# Fitting a minibinder to a germin-like protein

How does a small protein take hold of a surface made largely of β-strands? This site on a germin-like protein from Vitis presents hydrophobic side chains to cover, backbone groups available for hydrogen bonding, and several charges. Water already satisfies the polar groups well, so a partner must repay whatever hydration it removes.

The target sequence is: MAQANIAPSGVVPTHTHPGSLEIILIAKGSVTVGLISSNNTVYLKTLKDEVIMVFPRGLLHFHVNTDRTQTLFWVIFCSSNLDLQILNNALFGNNLPSELIENTTFLDDDEVKRLKALLGGSG

Our starting minibinder, 89 residues long, is: GITARFDPKKQRVTFVRMKKGRLLTITIEFLPSPDDPDVYDSVRITVTLDNDPKNRRVVDVDGNGTEVRIRVSDDGKTVTVEVFNLEDQ

Folding the sequences together gives this model.
Amino acid sequence: MAQANIAPSGVVPTHTHPGSLEIILIAKGSVTVGLISSNNTVYLKTLKDEVIMVFPRGLLHFHVNTDRTQTLFWVIFCSSNLDLQILNNALFGNNLPSELIENTTFLDDDEVKRLKALLGGSG
Amino acid sequence: GITARFDPKKQRVTFVRMKKGRLLTITIEFLPSPDDPDVYDSVRITVTLDNDPKNRRVVDVDGNGTEVRIRVSDDGKTVTVEVFNLEDQ
């Protein structure tokens, strides 16, 4: 269990938890959440104080504070192992060869190099 | 604010806050799958006002993208729990 405190325009980047449901409880303020289903459907919702959101195990999601005030929410997982994959780190923050990224995402070489420089990747 | 307590033996988290002069207790319990006890793909949310059993609401929520709203009435005497499946949005 963790507490997230997100300033205006702050983000939790797109990520997944392969091992657990994610539950959030909004304690103060609001947060906009995005969830991308296995059918590639995008769900966007702004959650207010006292709202609980349940995110399916293993699906891509993110949180953004789109409000002008600080947002506080609790994040709850099943206790034993939080697996975490952050999309940008998985693509650009390691040694995955750039040509493979380009072939599998259709991104230009210049973009892949730029993002690797930003996120600390190689290859 | 909200105070929180985790009970790892029961896979349970309890949140407590004051709302409209009442003590609002929210308990979230991870439920094991009937097909695989090592998989938790649903949760039980229990909401109680002033620890009163007559003002207790229980919902079971699977992991299909669900918003749960908890409302205390304007007079502070009752609590309701509303469940919205994101696929119905």
């Amino acid at each position: 269990m963790a507490q997230a405190n997100i300033a205006p325009s702050g983000v939790v980047p797109t990520h997944t938890h392969p091992g657990s449901l994610e539950i959030i409880l909004i304690a103060k303020g609001s947060v906009t959440v995005g969830l991308i289903s296995s059918n590639n459907t995008v769900y966007l919702k702004t959650l207010k104080d006292e709202v609980i959101m349940v995110f399916p195990r293993g699906l891509l999601h993110f949180h953004v504070n789109t409000d002008r005030t600080q947002t506080l929410f609790w994040v709850i997982f099943c206790s034993s192992n939080l697996d975490l994959q952050i999309l940008n780190n998985a693509l650009f923050g390691n040694n995955l060869p750039s040509e493979l990224i380009e072939n599998t995402t259709f991104l230009d070489d210049d973009e892949v190099k730029r993002l690797k420089a930003l996120l600390g990747g190689s290859g | 604010g909200i105070t929180a307590r985790f009970d790892p033996k029961k896979q349970r988290v309890t949140f407590v806050r004051m709302k409209k002069g009442r003590l609002l207790t929210i308990t979230i319990e991870f439920l094991p799958s009937p097909d695989d006890p090592d998989v938790y793909d649903s949760v039980r949310i229990t909401v109680t006002l002033d620890n009163d059993p007559k003002n207790r609401r229980v919902v079971d929520v699977d992991g299909n993208g669900t918003e749960v709203r908890i409302r205390v009435s304007d007079d502070g005497k009752t609590v309701t729990v509303e469940v919205f499946n994101l696929e119905d949005q």

All structures and binding effects here are computed rather than measured. Each round makes substitutions in the parent, the best design so far, and only an improvement is carried forward. Substitutions always belong to the binder.

At the start, binder strands 1 to 5 lie against a mostly hydrophobic face that includes target Ile23, Leu25, Ile52, Trp74 and Ile76. Binder strand 6 forms backbone hydrogen bonds with target Ile52 and Val54.

## Round 1: Arg17Met

Does Arg17Met bind more tightly or more loosely than the parent? Neither; it is predicted to bind about as well.

On binder strand 2, arginine forms a salt bridge with target Asp49 and rests against Glu50. Methionine gives up both and only grazes target Leu25. The bridge may earn little more than it costs in lost hydration. We keep the starting design.

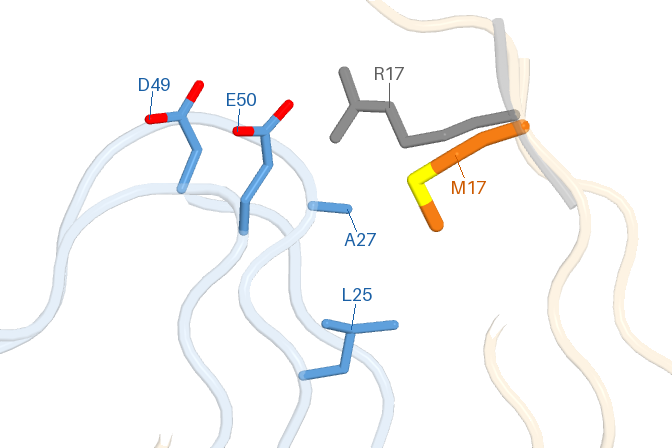
Arg17Met is shown with the old side chain gray, the new one orange, and target Leu25, Ala27, Asp49 and Glu50 blue. Dashes in these pictures mark polar contacts in a single prediction; the description keeps to bonds found in a majority of the models.

## Round 2: Ala4Gly/Phe30Met

Is Ala4Gly/Phe30Met a weaker or stronger partner for the target? Apparently neither, by the prediction.

On strand 1, alanine meets target Met1 and Trp74, whereas glycine merely brushes Met1. On strand 3, methionine loses the ring's contact with target Leu21 but retains Ile23, Ile76, Phe77 and Cys78. A flexible hydrophobic chain can plausibly cover much the same patch.

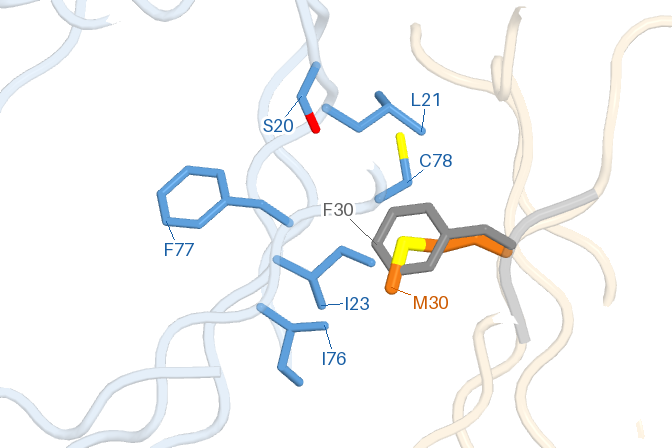
Phe30Met is shown with target Leu21, Ile23, Ile76, Phe77 and Cys78.

## Round 3: Tyr40Phe/Glu67Trp

Would Tyr40Phe/Glu67Trp be a stronger or a weaker candidate? Neither; its computed binding seems equivalent.

Binder loop residue 40 lies against target Cys78 with or without its hydroxyl. On strand 6, tryptophan gives up glutamate's salt bridge to target Lys45 and contact with Leu47, but still touches Lys45 and Val51 and adds Met53. Binder Arg69 also no longer sits near the like charge of target Lys45, so gains and losses may cancel.

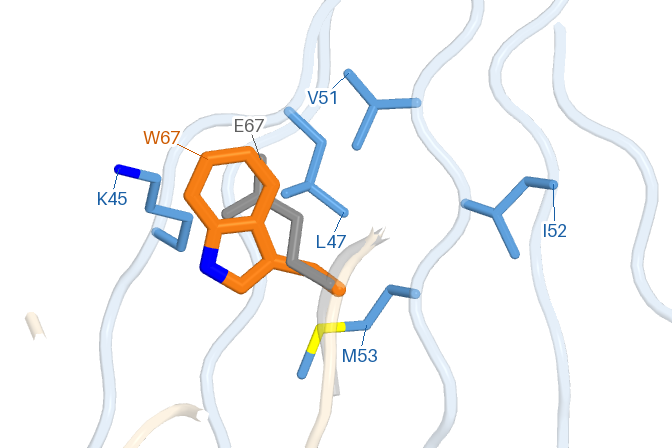
Glu67Trp is shown with target Lys45, Leu47, Val51 and Met53.

## Round 4: Gly65Val/Glu67Gln

Can you tell whether Gly65Val/Glu67Gln binds more tightly or more loosely? Its predicted binding is about the same.

Valine presses against target Leu35, Tyr43 and Pro56 from a loop position where glycine makes only glancing contacts. Glutamine retains target Val51 but loses Lys45 and Leu47. Elsewhere, binder Asp41 gains a salt bridge to target Arg57, and binder Arg69 is no longer close to target Lys45. This reshuffling brings no evident net benefit.

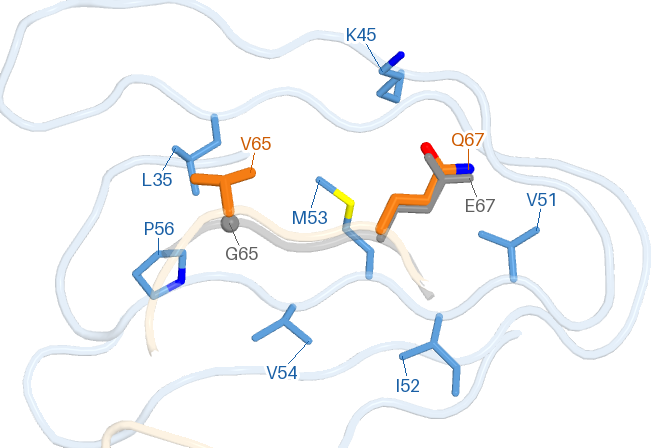
Gly65Val/Glu67Gln is shown with target Leu35, Lys45, Val51 and Pro56.

## Round 5: Arg17Lys

Is Arg17Lys a weaker or stronger partner? Neither, as modelled.

Lysine keeps the positive charge, while the salt bridge moves from target Asp49 to Glu50. Binder Val43 also gains contact with target Leu21. Together with round 1, this suggests that position 17 depends little on any particular charge pair.

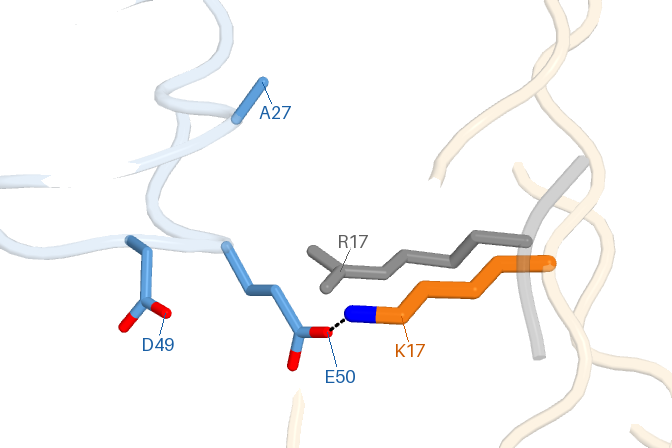
Arg17Lys is shown with target Ala27, Asp49 and Glu50.

## Round 6: Arg17Met/Gly65Ser

Would Arg17Met/Gly65Ser make a stronger or a weaker candidate? It seems equivalent in the prediction.

Methionine again loses the bridge to target Asp49, though here it stays against Glu50. Serine firms up the loop's contact with target Pro56, and binder Val43 reaches target Leu21. These small adjustments leave the starting design as our parent.

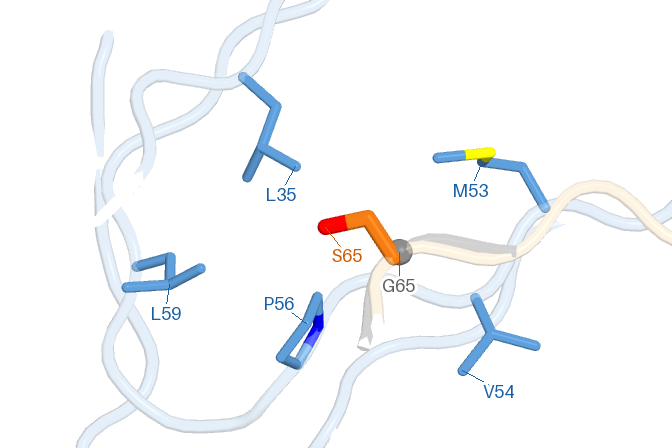
Gly65Ser is shown with target Leu35, Met53, Val54 and Pro56.

## Round 7: Asn64Gly/Glu87Asp

Does Asn64Gly/Glu87Asp hold the target more tightly or more loosely? Neither; it is expected to bind about as well.

Both binder positions lie in loops. Residue 64 skims target Pro56 before and after, while the shorter aspartate loses glutamate's faint touch on target Tyr43. Probably too little contact is at stake to matter.

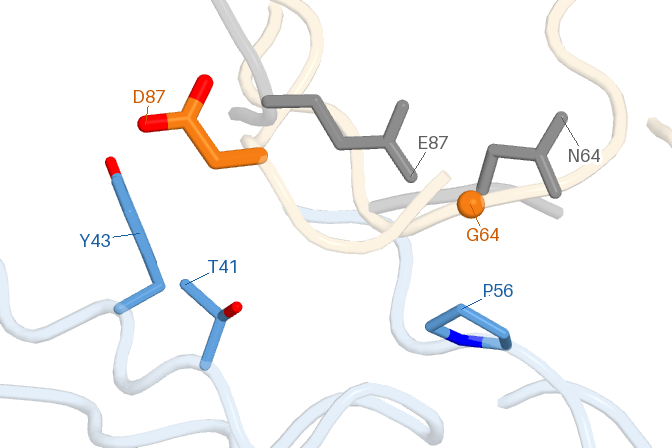
Asn64Gly/Glu87Asp is shown with target Thr41, Tyr43 and Pro56.

## Round 8: Phe15Val/Ile45Trp

Is Phe15Val/Ile45Trp a weaker or stronger partner? Far weaker, according to the prediction.

In the parent, Phe15 on strand 2 spans target Met1, Leu25, Trp74 and Ile76, and Ile45 on strand 4 meets target Ile52. The variant cannot be placed reliably on the target, so its contacts are unknown. Valine might leave a hollow, or tryptophan might crowd its neighbours; we cannot separate the two, and keep neither.

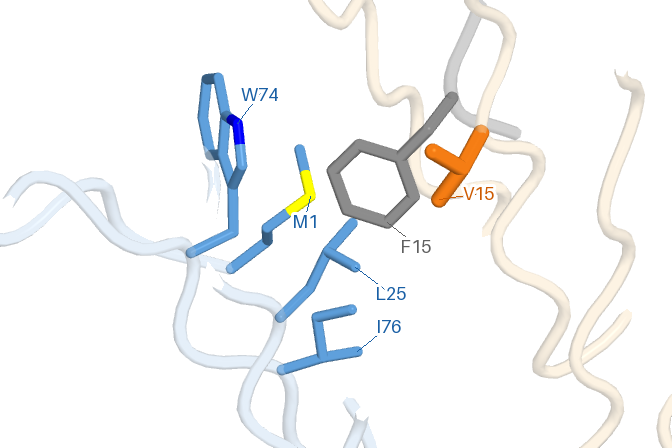
The site of Phe15Val is shown with target Met1, Leu25, Trp74 and Ile76.

## Round 9: Phe6Leu/Leu86Val

Would Phe6Leu/Leu86Val be a stronger or a weaker candidate? Neither; the modelled binding seems equivalent.

At position 6 on strand 1, neither side chain makes lasting contact with the target. At loop position 86, the shorter valine keeps target Tyr43 but loses Met53, a contact that appears dispensable in this pairing.

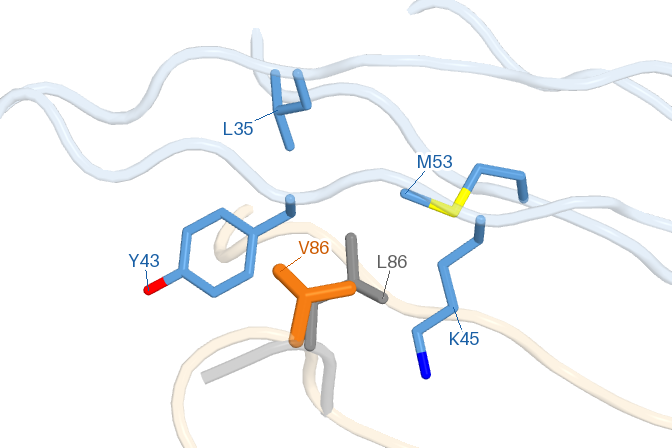
Leu86Val is shown with target Leu35, Tyr43, Lys45 and Met53.

## Round 10: Phe6Trp/Asn64Gly

Would you say Phe6Trp/Asn64Gly binds more tightly or more loosely? More tightly, the prediction says, and it becomes the parent.

The larger indole lightly touches target Met1, Ile76, Phe77 and Ser79, where phenylalanine has no consistent contact. Glycine skims target Val54 as well as Pro56, and binder Asp41 gains a salt bridge to target Arg57. Since Asn64Gly brings no gain in round 7, tryptophan's reach is the likelier explanation, although neither substitution is tested alone.

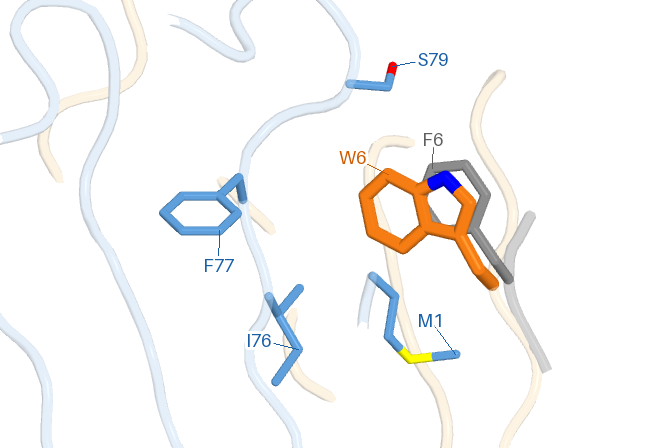
Phe6Trp is shown with target Met1, Ile76, Phe77 and Ser79.

## Round 11: Asp41Tyr

Is Asp41Tyr a weaker or stronger partner than this new parent? Apparently neither, as computed.

On strand 4, tyrosine trades the salt bridge to target Arg57 for a faint touch on Leu21. Binder Glu67 also loses its packing against target Lys45. The newly acquired bridge therefore seems inessential, and the parent stands.

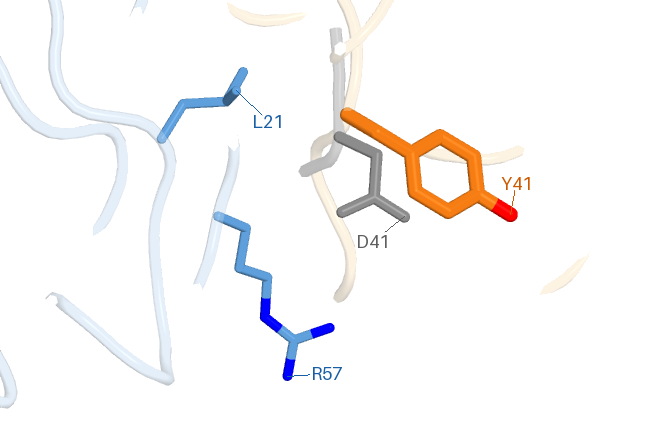
Asp41Tyr is shown with target Leu21 and Arg57.

## Round 12: Val61Met/Gly63Trp

Would Val61Met/Gly63Trp be a stronger or a weaker candidate? Weaker, it seems from the prediction, so we leave it behind.

On strand 5, methionine meets target Val54 just as valine does. In the following loop, glycine grazes target Pro56, but tryptophan finds no stable contact. The contacts explain little here. Restraining a flexible methionine may be costly, or the loop may need glycine's backbone freedom.

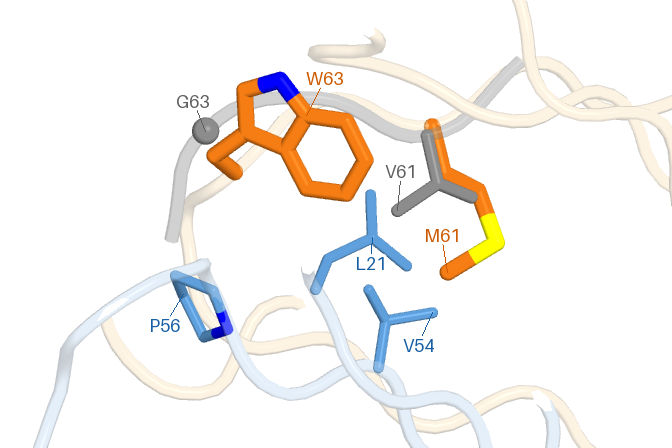
Val61Met/Gly63Trp is shown with target Leu21, Val54 and Pro56.

## Round 13: Val13Ala

Does Val13Ala bind more tightly or more loosely? It is predicted to bind more tightly, and we carry it forward.

On strand 2, valine contacts target Met1 and Ile76, while alanine keeps only Ile76. Binder Trp6 now settles against target Met1, and the bridge from binder Asp41 to target Arg57 disappears. This single substitution earns the credit, perhaps because removing two methyl groups makes room for the indole on the neighbouring strand.

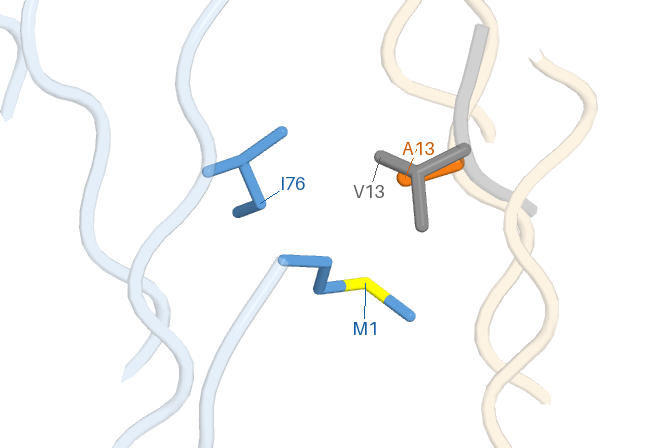
Val13Ala is shown with target Met1 and Ile76.

## Round 14: Phe15Trp/Ile45Phe

Is Phe15Trp/Ile45Phe a weaker or stronger partner? Far weaker, as modelled, and the parent stays.

Tryptophan retains target Leu25, Trp74 and Ile76 but loses Met1. Phenylalanine reaches target Val54 as well as Ile52, and binder Val68 gains packing against target Ile52. These contacts hardly account for so large a fall. With round 8, the result suggests that at least one of the two substituted positions demands a precise size and shape.

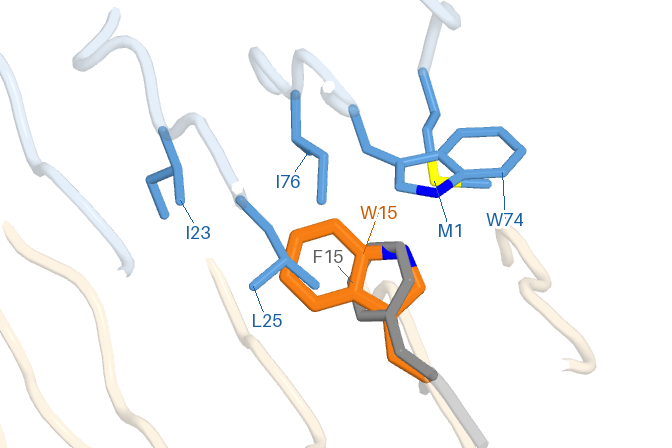
Phe15Trp is shown with target Met1, Leu25, Trp74 and Ile76.

## Round 15: Thr66Tyr/Glu87Ile

Would Thr66Tyr/Glu87Ile be a stronger or a weaker candidate? Neither; predicted binding is about level.

On strand 6, tyrosine preserves the backbone hydrogen bond to target Val54, which needs no particular side chain, and also leans against that residue. Binder residue 87 contacts target Tyr43 either way. Binder Val68 gains packing with target Ile52 as binder Val61 loses target Val54, so contact seems mostly redistributed.

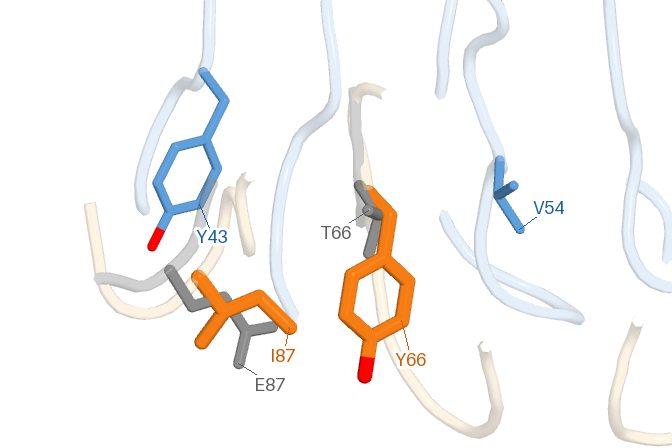
Thr66Tyr/Glu87Ile is shown with target Tyr43 and Val54.

## Round 16: Ile26Leu/Ile70Arg

Can you tell whether Ile26Leu/Ile70Arg binds more tightly or more loosely? Far more loosely in the prediction, unfortunately, so we keep the parent.

On strand 3, leucine retains target Leu25 and adds Ile52. On strand 6, isoleucine lightly touches target Glu50 and Ile52, whereas arginine finds no lasting partner.

The whole binder shifts. Its Asp60 forms a backbone hydrogen bond with target Ile52, its Val61 meets the same residue, and its Asp62 hydrogen-bonds to target Tyr43. Meanwhile binder Ile2, Trp6 and Arg17 lose their respective interactions with target Ala27, Met1 and Asp49. A charge beside a hydrophobic patch could drive this, but the leucine cannot be excluded.

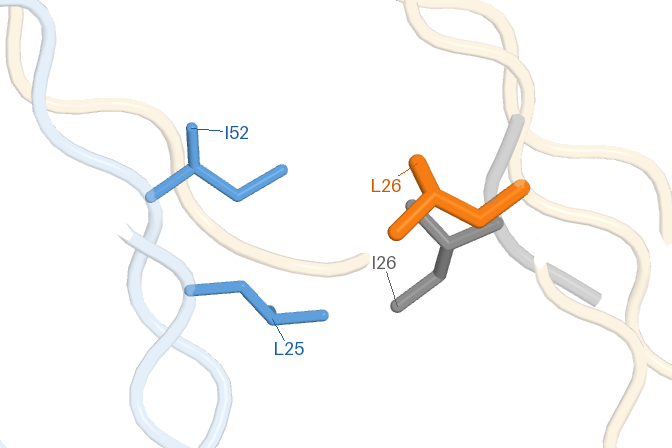
Ile26Leu is shown with target Leu25 and Ile52.

## Round 17: Asp41Ser/Gly65Pro

Is Asp41Ser/Gly65Pro a weaker or stronger partner? Stronger, it appears from the computation, and it becomes the parent.

Binder residue 41 only brushes target Leu21 before and after. Proline turns glycine's light touches on target Leu35 and Pro56 into close packing. Binder Thr66 gains packing with target Val54, while binder Trp6 loses it with target Met1.

Valine reaches Leu35 and Pro56 of the target in round 4 without a gain, so proline's ring may help by also stiffening the loop before strand 6. A contribution from serine remains possible.

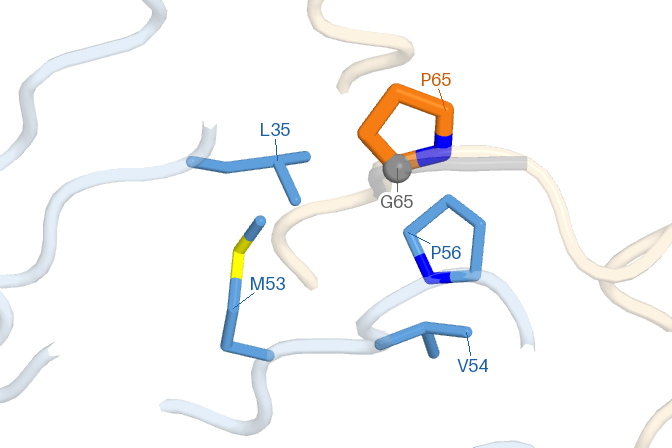
Gly65Pro is shown with target Leu35, Met53, Val54 and Pro56.

## What this target wants

The best design carries Phe6Trp/Val13Ala/Asp41Ser/Asn64Gly/Gly65Pro and is predicted to bind far better than the start.

Its sequence is: GITARWDPKKQRATFVRMKKGRLLTITIEFLPSPDDPDVYSSVRITVTLDNDPKNRRVVDVDGGPTEVRIRVSDDGKTVTVEVFNLEDQ

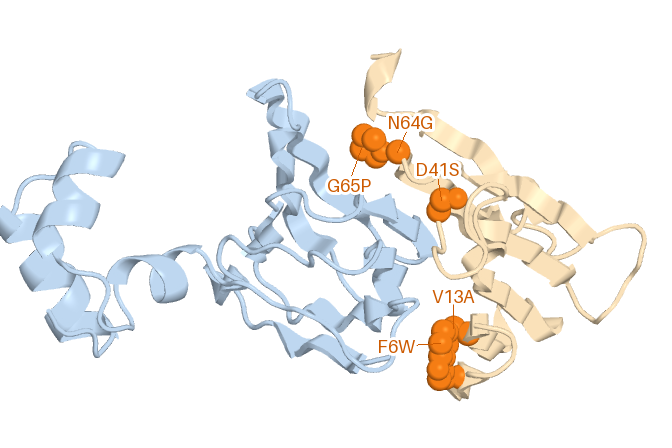
The final complex shows the target in pale blue, the binder in pale orange, and the side chains that differ from the start as orange spheres.

The predictions favor a closely fitted hydrophobic face. Binder Phe15 covers target Met1, Leu25, Trp74 and Ile76, while binder Ile26, Ile28 and Ile45 together cover target Ile23, Leu25 and Ile52. Binder Phe30 extends this face and tolerates methionine. Alongside it, binder Thr66, Val68 and Ile70 pair their backbones with target Val54, Ile52 and Glu50.

At the margins, the favored binder combines a large aromatic at 6 with a small side chain at 13, and has glycine at 64, proline at 65 and serine at 41. Of these, only alanine at 13 is tested alone. Salt bridges from binder positions 17, 41 and 67 appear replaceable.

The predictions argue against resizing binder positions 15 and 45 together, combining arginine at 70 with leucine at 26, or enlarging 61 and 63 together. They favor preserving the hydrophobic fit and strand pairing while adjusting the side chains around them.